# Substitutions at an antibody Fv interface with holo-[acyl-carrier-protein] synthase

The target is holo-[acyl-carrier-protein] synthase.

Target sequence: MILGIGTDLANIDRMEKTLARFGERFRNRVFTPLEQAKAERRADVAGTYAKRWAAKEACSKALGTGLRMGIAWKDMSVANLETGQPVMRLTGWAAERLASMTPPGHEAVVHVSLTDDHPWAQAFVVIEARPRAAPPA

Starting Fv, numbered sequentially along each chain: VH: QVQLVQSGAEVKKPGSSVKVSCKASGYTFTNYLISWVRQAPGQGLEWMGRILPENGLTNYAQKFQGRVTITADKSTSTAYMELSSLRSEDTAVYYCARLLQEEGSGNALDYWGQGTTVTVSS VL: QSVLTQPPSASGTPGQRVTISCSGSSSNIGDRGVNWYQQLPGTAPKLLIYDDDERPRGVPDRFSGSKSGTSASLAISGLQSEDEADYYCAAVDSSLVAIVFGGGIKLTVL

Computed backbone of the complex, before any changes:
């Protein structure tokens, strides 16, 4: 079953200006070390940060809290599978919120899709609950 | 103006429970998390847990898990903290405090109640 | 023992600048914003600084915060006798999923 959905748009040119103006303080406040390492290796640094920003905003909307409920930007991290597929990893109070909205006997899966068409980066997040698999024997 | 007013001092025996109230005014009660923090005599601050009044969602510090219950009554704009199985070590001033509402940041406690002294003695 | 480490006391004279330190780890100060609280004797704590260096409305600009790595500092310039209080640093710890405080530092104004 679907527990929540969220989407967001981020302006890549605005992200580039923000990164230039506020530098490391902004990056360290919003992005995990994993996300920063990924963005800094890409040709389009600002676009990669903008996608991660949009993903965090979309995830907070899918959680139904926005960023208002003690949920920090760094509690929601974008990582990539070996295939390049983006995934959302939740920690801290974002993980606690996700657990609270997940029905008994279920596990939550947080799906994220990212795209860009300059100057826009977009994220779409779907949170689903799946019946928990029986423990391995 | 934002104000948190707590119930009065309590004297309790070991093994009993205490329930402290925290009445909020001057803001939209359901929009802000309320935390409970205690301070033993001559000691520092210790976070106990928090509640989102909108839906009753709580988180408790591991130390208090199983002994603390935090609740909220939206109709009276009042949060409550109940601590059970009291011991002498629970003698402290208990504060409620509101979490600052700011995007991506929500861990600062911007307004505090006056504190409620709870004394546990036989 | 407190999760965040502060010296137990500090002192200064009126008009001086005093710096109060706070040490943590990568799971708290290194990863989350640091908040500072002032507690005058017999009163509730008051928020002085949030998110490393932001001042709430009504807090004088002689109070300032900074952070480097896993350490944070509160600076008080133009020290006044009414600044004599206990000062606490705080942050979320992502491993404990809790707000953690320093042990507090008693500032004496001589």
């Amino acid at each position: 079953m679907i527990l929540g959905i969220g989407t967001d748009l981020a302006n890549i040119d605005r992200m580039e200006k923000t990164l230039a103006r506020f530098g490391e303080r902004f990056r360290n406040r919003v992005f995990t070390p994993l996300e920063q390492a990924k963005a800094e290796r890409r040709a389009d640094v600002a676009g990669t940060y903008a996608k991660r920003w949009a993903a965090k905003e979309a995830c907070s909307k899918a959680l139904g809290t926005g960023l208002r409920m003690g949920i920090a930007w760094k509690d929601m991290s974008v990582a990539n599978l070996e295939t390049g597929q983006p995934v959302m990893r939740l920690t801290g109070w974002a993980a606690e919120r996700l657990a609270s909205m997940t029905p008994p006997g279920h596990e939550a899966v947080v799906h994220v899709s990212l795209t860009d068409d300059h100057p826009w980066a977009q994220a779409f997040v779907v949170i689903e609950a799946r019946p928990r698999a029986a423990p391995p024997a | 103006q934002v104000q948190l007013v707590q119930s009065g001092a309590e004297v309790k025996k070991p093994g009993s429970s205490v329930k402290v109230s925290c009445k909020a005014s001057g803001y939209t009660f359901t929009n802000y998390l309320i935390s409970w923090v205690r301070q033993a005599p001559g000691q520092g601050l210790e976070w106990m847990g928090r509640i989102l009044p909108e839906n009753g969602l709580t988180n408790y510090a591991q130390k208090f898990q199983g002994r603390v219950t935090i609740t909220a009554d939206k109709s009276t704009s009042t949060a409550y903290m109940e601590l059970s199985s009291l011991r002498s070590e629970d003698t402290a001033v208990y504060y409620c405090a509101r979490l600052l509402q700011e995007e991506g940041s929500g861990n600062a406690l911007d307004y505090w109640g006056q504190g409620t002294t709870v004394t546990v003695s036989s | 023992q407190s999760v965040l480490t502060q010296p137990p006391s500090a002192s200064g004279t009126p008009g001086q600048r005093v710096t109060i330190s706070c040490s943590g780890s990568s799971s708290n100060i290194g990863d989350r914003g640091v908040n500072w609280y002032q507690q005058l004797p017999g009163t509730a704590p008051k928020l002085l600084i949030y998110d490393d260096d932001e001042r709430p409305r009504g807090v004088p600009d002689r109070f300032s915060g900074s952070k480097s790595g896993t350490s944070a500092s509160l600076a008080i310039s133009g020290l006044q006798s009414e600044d004599e209080a206990d000062y606490y640093c705080a942050a979320v710890d992502s491993s404990l999923v809790a707000i953690v405080f320093g042990g507090g530092i008693k500032l004496t104004v001589l």

All structures and binding effects here are computed rather than measured, and may be mistaken.

## CDR-H2 and CDR-L3 along the target's Trp93 helix

Modeling suggests that, with heavy-chain Leu57Tyr, the Fv gains affinity over the starting design. Leu57, in CDR-H2, only grazes target Arg97 and Ser100. The tyrosine lies against target Met69 and Arg97 and hydrogen-bonds to the Arg97 backbone. Its longer reach and its hydroxyl probably let it bridge a loop and a helix of the target. This mutant becomes the reference, the best design so far, on which further substitutions are made and judged.

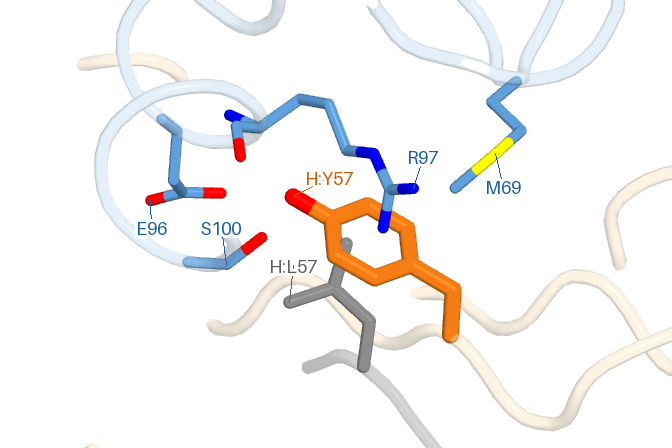
Heavy-chain Leu57Tyr, with the old side chain in gray, the new one in orange, and target Met69, Glu96, Arg97 and Ser100 in blue. In every panel, a dashed line is a polar contact in that particular model; the text goes by what most predictions agree on, which may be fewer bonds.

For the heavy-chain Asn59Met mutant, we expect weaker binding than the reference's. Asn59, also in CDR-H2, rests on target Trp93 and hydrogen-bonds to target Glu96. Methionine touches both but cannot donate that bond, which likely leaves the carboxylate less well satisfied. Nearby, heavy-chain Tyr57 trades its packing against target Arg97 for contacts with target Ser100 and the Glu96 backbone. Asn59 is kept.

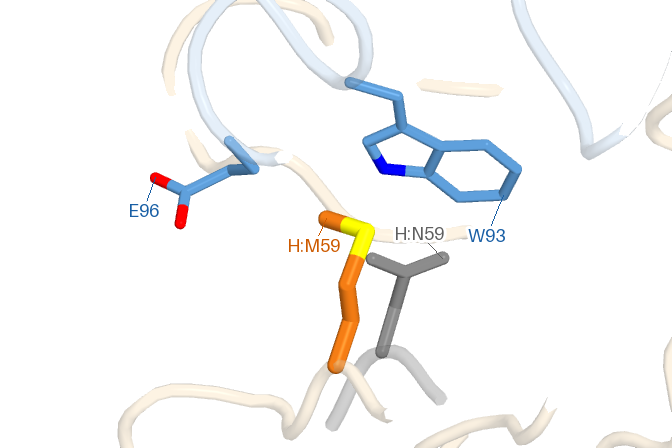
Heavy-chain Asn59Met with target Trp93 and Glu96.

For the light-chain Val97Arg mutant, the interface is predicted to bind far worse. Val97, in CDR-L3, nestles against target Gly92, Trp93 and Glu96. The mutant cannot be placed reliably on the target, so the arginine's contacts are unknown. A long, charged side chain plausibly fits poorly where a compact nonpolar one sat, even with a glutamate nearby. The reference is unchanged.

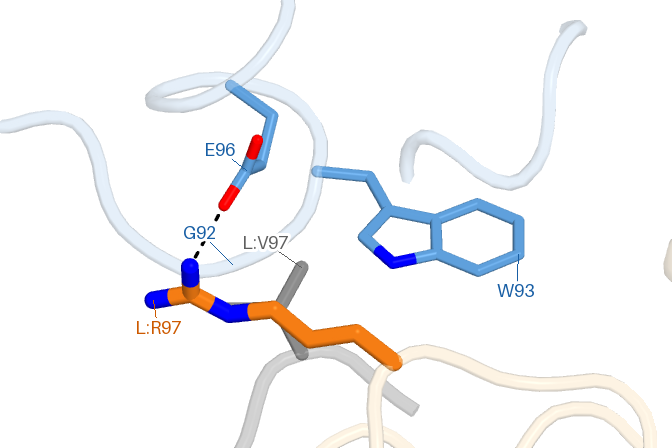
Light-chain Val97Arg with target Gly92, Trp93 and Glu96.

When heavy-chain Tyr57Asp is introduced into the reference, predicted binding is greatly weakened. No dependable bound structure emerges for this mutant. Aspartate is short and charged, and presumably cannot replace the surface that the ring offers to target Met69 and Arg97. An opposite charge near that arginine does not appear to be enough, and Tyr57 stays.

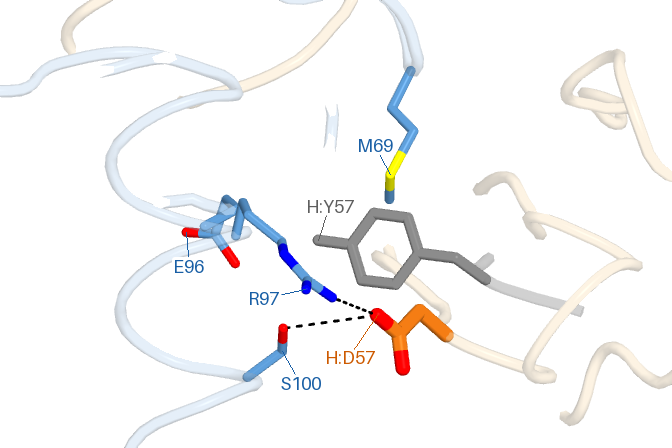
Heavy-chain Tyr57Asp with target Met69, Glu96, Arg97 and Ser100.

## Polar contacts of CDR-L1 and CDR-H2

Modeling suggests that, with light-chain Arg32Gln, the Fv retains about the same affinity. In CDR-L1, the arginine's salt bridge to target Asp75 becomes a hydrogen bond from glutamine. The salt bridges from light-chain Asp31 and Asp51 to target Lys74 and Arg29 disappear, as does the hydrogen bond from heavy-chain Tyr57 to target Arg97. Meanwhile, heavy-chain Glu103 and Asn107 gain hydrogen bonds to target Trp73 and Gly70, respectively. These changes may offset one another, and the substitution is not carried forward.

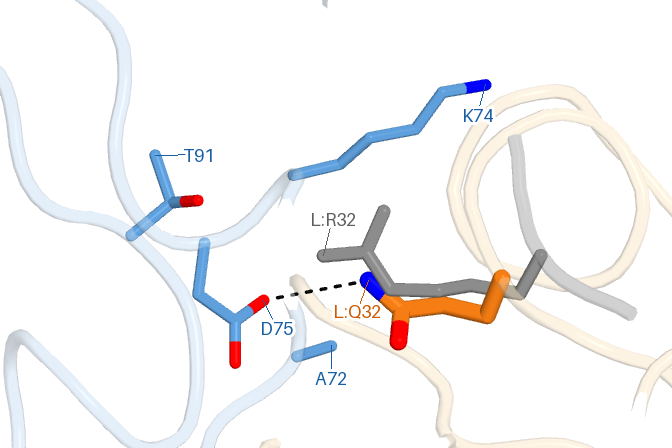
Light-chain Arg32Gln with target Ala72, Lys74, Asp75 and Thr91.

The heavy-chain Asn59Trp mutant is expected to bind more weakly than the reference. Like methionine, tryptophan contacts target Trp93 and Glu96 without the asparagine's hydrogen bond. Heavy-chain Tyr57 also loses its hold on target Arg97, while new packing appears at target Ser100 and Trp73. Together, the two mutants suggest that added bulk does not make up for a well-placed amide. Asn59 remains.

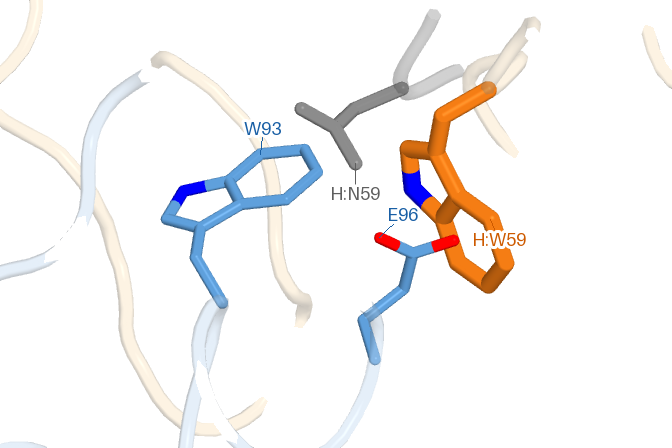
Heavy-chain Asn59Trp with target Trp93 and Glu96.

## The target's Met69 loop and neighboring helices

For the heavy-chain Leu52Met mutant, the modeled interface binds better. Leu52, in CDR-H2, sits against target Met69, whereas the methionine meets target Arg97 in a shifted pose. Heavy-chain Glu54 gains a salt bridge to that arginine, heavy-chain Tyr57 transfers its packing and hydrogen bond from target Arg97 to Glu96, and light-chain Glu54 loses a salt bridge to target Arg25. The flexible, unbranched side chain may allow CDR-H2 to settle differently, although no single contact clearly explains the gain. This mutant becomes the reference.

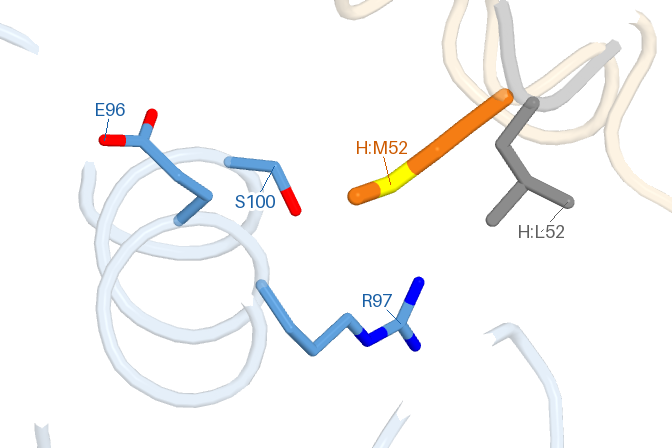
Heavy-chain Leu52Met, with the previous Fv laid onto the new pose, beside target Glu96, Arg97 and Ser100.

When light-chain Asp31Gln is introduced into the reference, computed binding is weakened. Asp31, in CDR-L1, forms a salt bridge with target Lys74, which the neutral glutamine scarcely reaches. With no other contact changing, loss of the charge pair is the likely cause. Asp31 is retained.

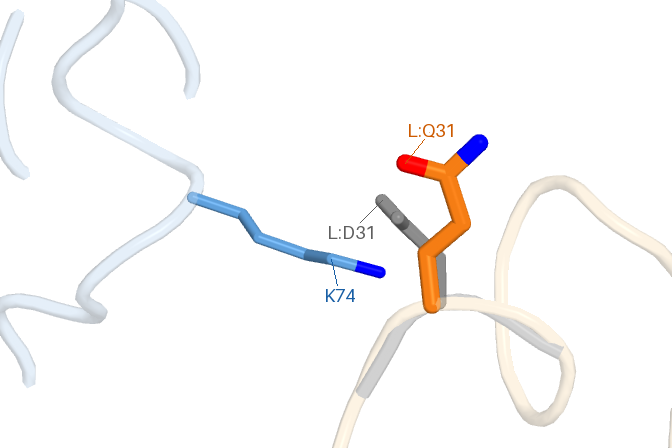
Light-chain Asp31Gln with target Lys74.

Modeling suggests that heavy-chain Met52Phe raises affinity above the reference's. Where methionine touched target Arg97, the phenyl ring lies against target Arg68 and Met69. Its neighbors also engage this loop: heavy-chain Glu54 switches its salt bridge from target Arg97 to Arg68, heavy-chain Tyr57 leaves target Glu96 for Met69, and heavy-chain Arg50 gains a hydrogen bond to the target Met69 backbone. A broad, rigid ring probably suits the nonpolar parts of these loop side chains. The mutant, carrying heavy-chain Leu52Phe + Leu57Tyr relative to the start, becomes the reference.

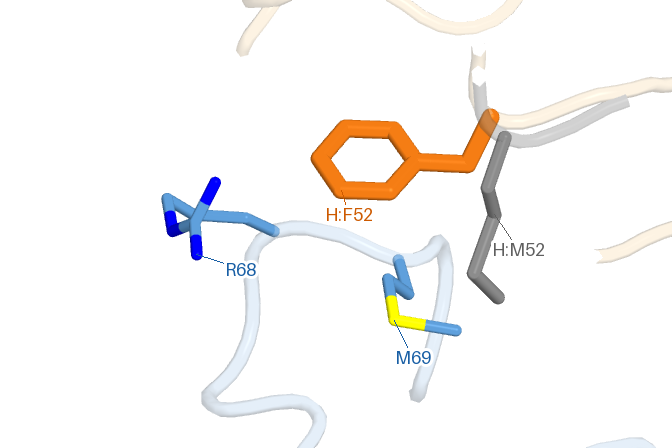
Heavy-chain Met52Phe, with the previous Fv laid onto the new pose, beside target Arg68 and Met69.

For the heavy-chain Arg50Val mutant, we expect much weaker binding than the reference's. Arg50, in CDR-H2, hydrogen-bonds to the backbone of target Met69 and Gly70 and leans on target Gly70 and Trp93. The mutant's placement is too uncertain to assign contacts. Valine has neither the reach nor the side-chain donors of arginine, so it probably removes a link between the target's loop and helix. Arg50 stays.

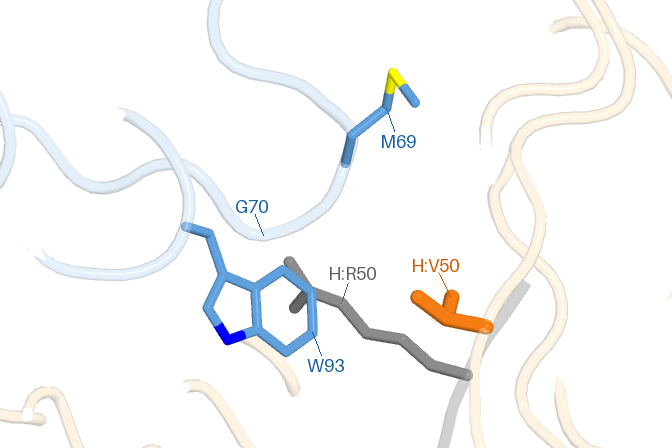
Heavy-chain Arg50Val with target Met69, Gly70 and Trp93.

For the heavy-chain Phe52Ser mutant, the interface is predicted to bind much worse. The ring's packing against target Arg68 and Met69 shrinks to a glancing contact with Met69. In CDR-H3, heavy-chain Glu103 and Gly104 lose backbone hydrogen bonds to target Trp73, and new contacts at target Trp93 and Arg29 apparently do not compensate. Taken with leucine and methionine, serine suggests that this position rewards an extensive nonpolar surface. Phe52 is kept.

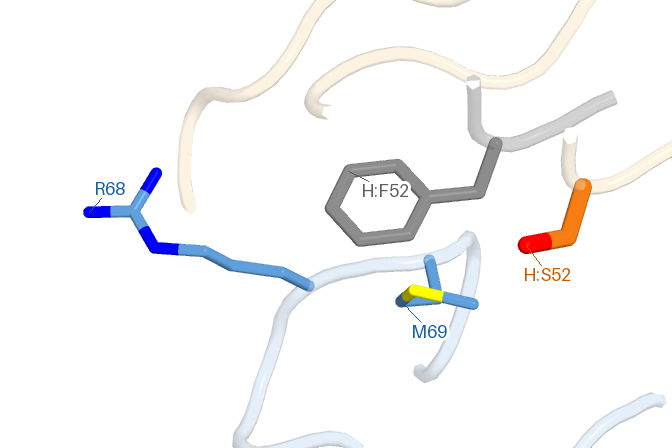
Heavy-chain Phe52Ser with target Arg68 and Met69.

## Contacts around target Trp93, Glu96 and Arg97

When heavy-chain Tyr57Leu is introduced into the reference, predicted binding is sharply weakened. The restored leucine still touches target Met69 but lacks the tyrosine's contact with target Arg97, and heavy-chain Glu54 loses its salt bridge to target Arg68. Tyr57 makes no hydrogen bond to the target in this reference, so its value probably lies largely in the span of its ring. The reversion indicates that it still contributes alongside heavy-chain Phe52, and it is retained.

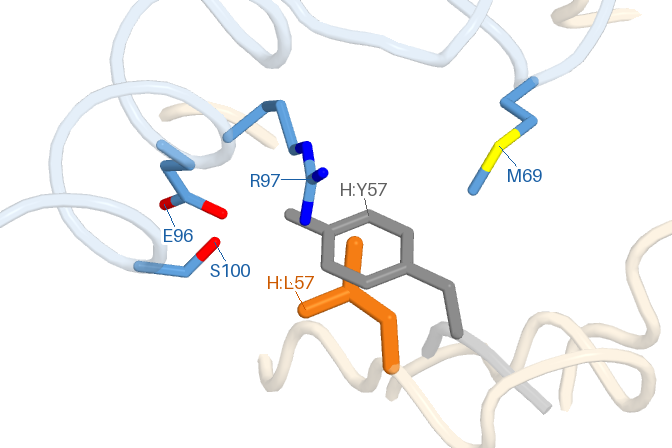
Heavy-chain Tyr57Leu with target Met69, Glu96, Arg97 and Ser100.

Modeling suggests that, with heavy-chain Asn59Arg, the Fv loses a great deal of affinity. The asparagine contacts target Trp93 and Glu96, but no trustworthy arrangement is found for the mutant. Arginine could in principle pair with the glutamate, yet all three larger replacements fare worse than asparagine, which points to a need for short reach and suitable hydrogen-bond geometry. The reference stands.

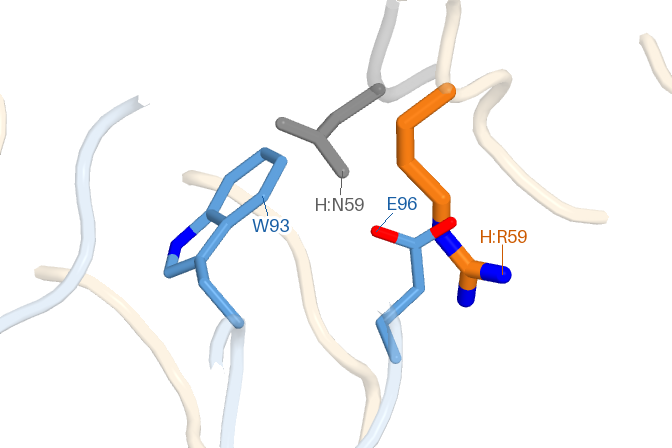
Heavy-chain Asn59Arg with target Trp93 and Glu96.

For the light-chain Val92Ile mutant, we expect binding on par with the reference's. At this CDR-L3 position, both side chains rest against target Trp93. Light-chain Arg32 gains contact with target Lys74, while heavy-chain Arg50 loses its hydrogen bond to target Met69. The extra carbon seems to be tolerated without benefit, and the substitution is not adopted.

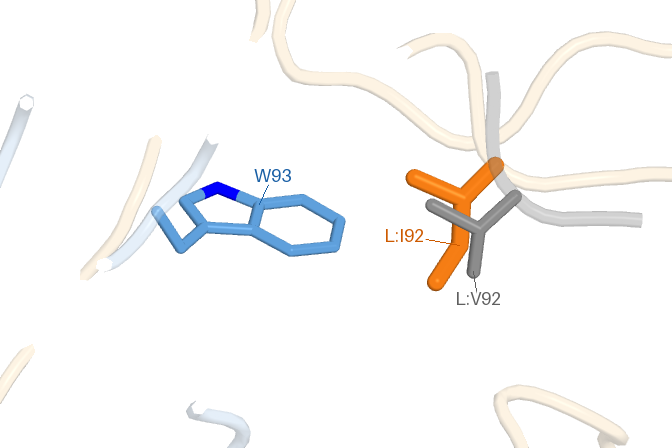
Light-chain Val92Ile with target Trp93.

## The whole interface

The best design carries heavy-chain Leu52Phe + Leu57Tyr and an unchanged light chain. It is predicted to bind far better than the starting Fv, with moderate confidence in the modeled interface.

Final Fv: VH: QVQLVQSGAEVKKPGSSVKVSCKASGYTFTNYLISWVRQAPGQGLEWMGRIFPENGYTNYAQKFQGRVTITADKSTSTAYMELSSLRSEDTAVYYCARLLQEEGSGNALDYWGQGTTVTVSS VL: QSVLTQPPSASGTPGQRVTISCSGSSSNIGDRGVNWYQQLPGTAPKLLIYDDDERPRGVPDRFSGSKSGTSASLAISGLQSEDEADYYCAAVDSSLVAIVFGGGIKLTVL

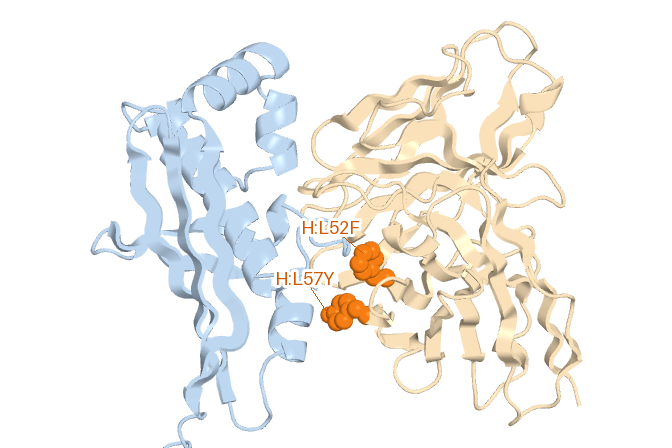
The final complex, with the target in pale blue, the Fv in pale orange, and the side chains of heavy-chain Leu52Phe + Leu57Tyr as orange spheres.

Against this target, the predictions favor aromatic side chains in CDR-H2: phenylalanine at heavy-chain position 52 against target Arg68 and Met69, and tyrosine at heavy-chain position 57 spanning target Met69 and Arg97. They also favor the long reach of heavy-chain Arg50 to the target's loop backbone and the short amide of heavy-chain Asn59 at target Glu96. Beside target Trp93, they favor compact nonpolar residues, with valine at light-chain position 97 and valine or isoleucine at light-chain position 92. An acid is preferred at light-chain position 31, opposite target Lys74, whereas light-chain position 32 accepts arginine or glutamine opposite target Asp75.

The predictions disfavor replacing either ring with a smaller side chain, shortening heavy-chain Arg50 to valine, enlarging heavy-chain Asn59, and neutralizing light-chain Asp31. They also argue against giving up a well-fitted contact merely to put an opposite charge near target Glu96 or Arg97.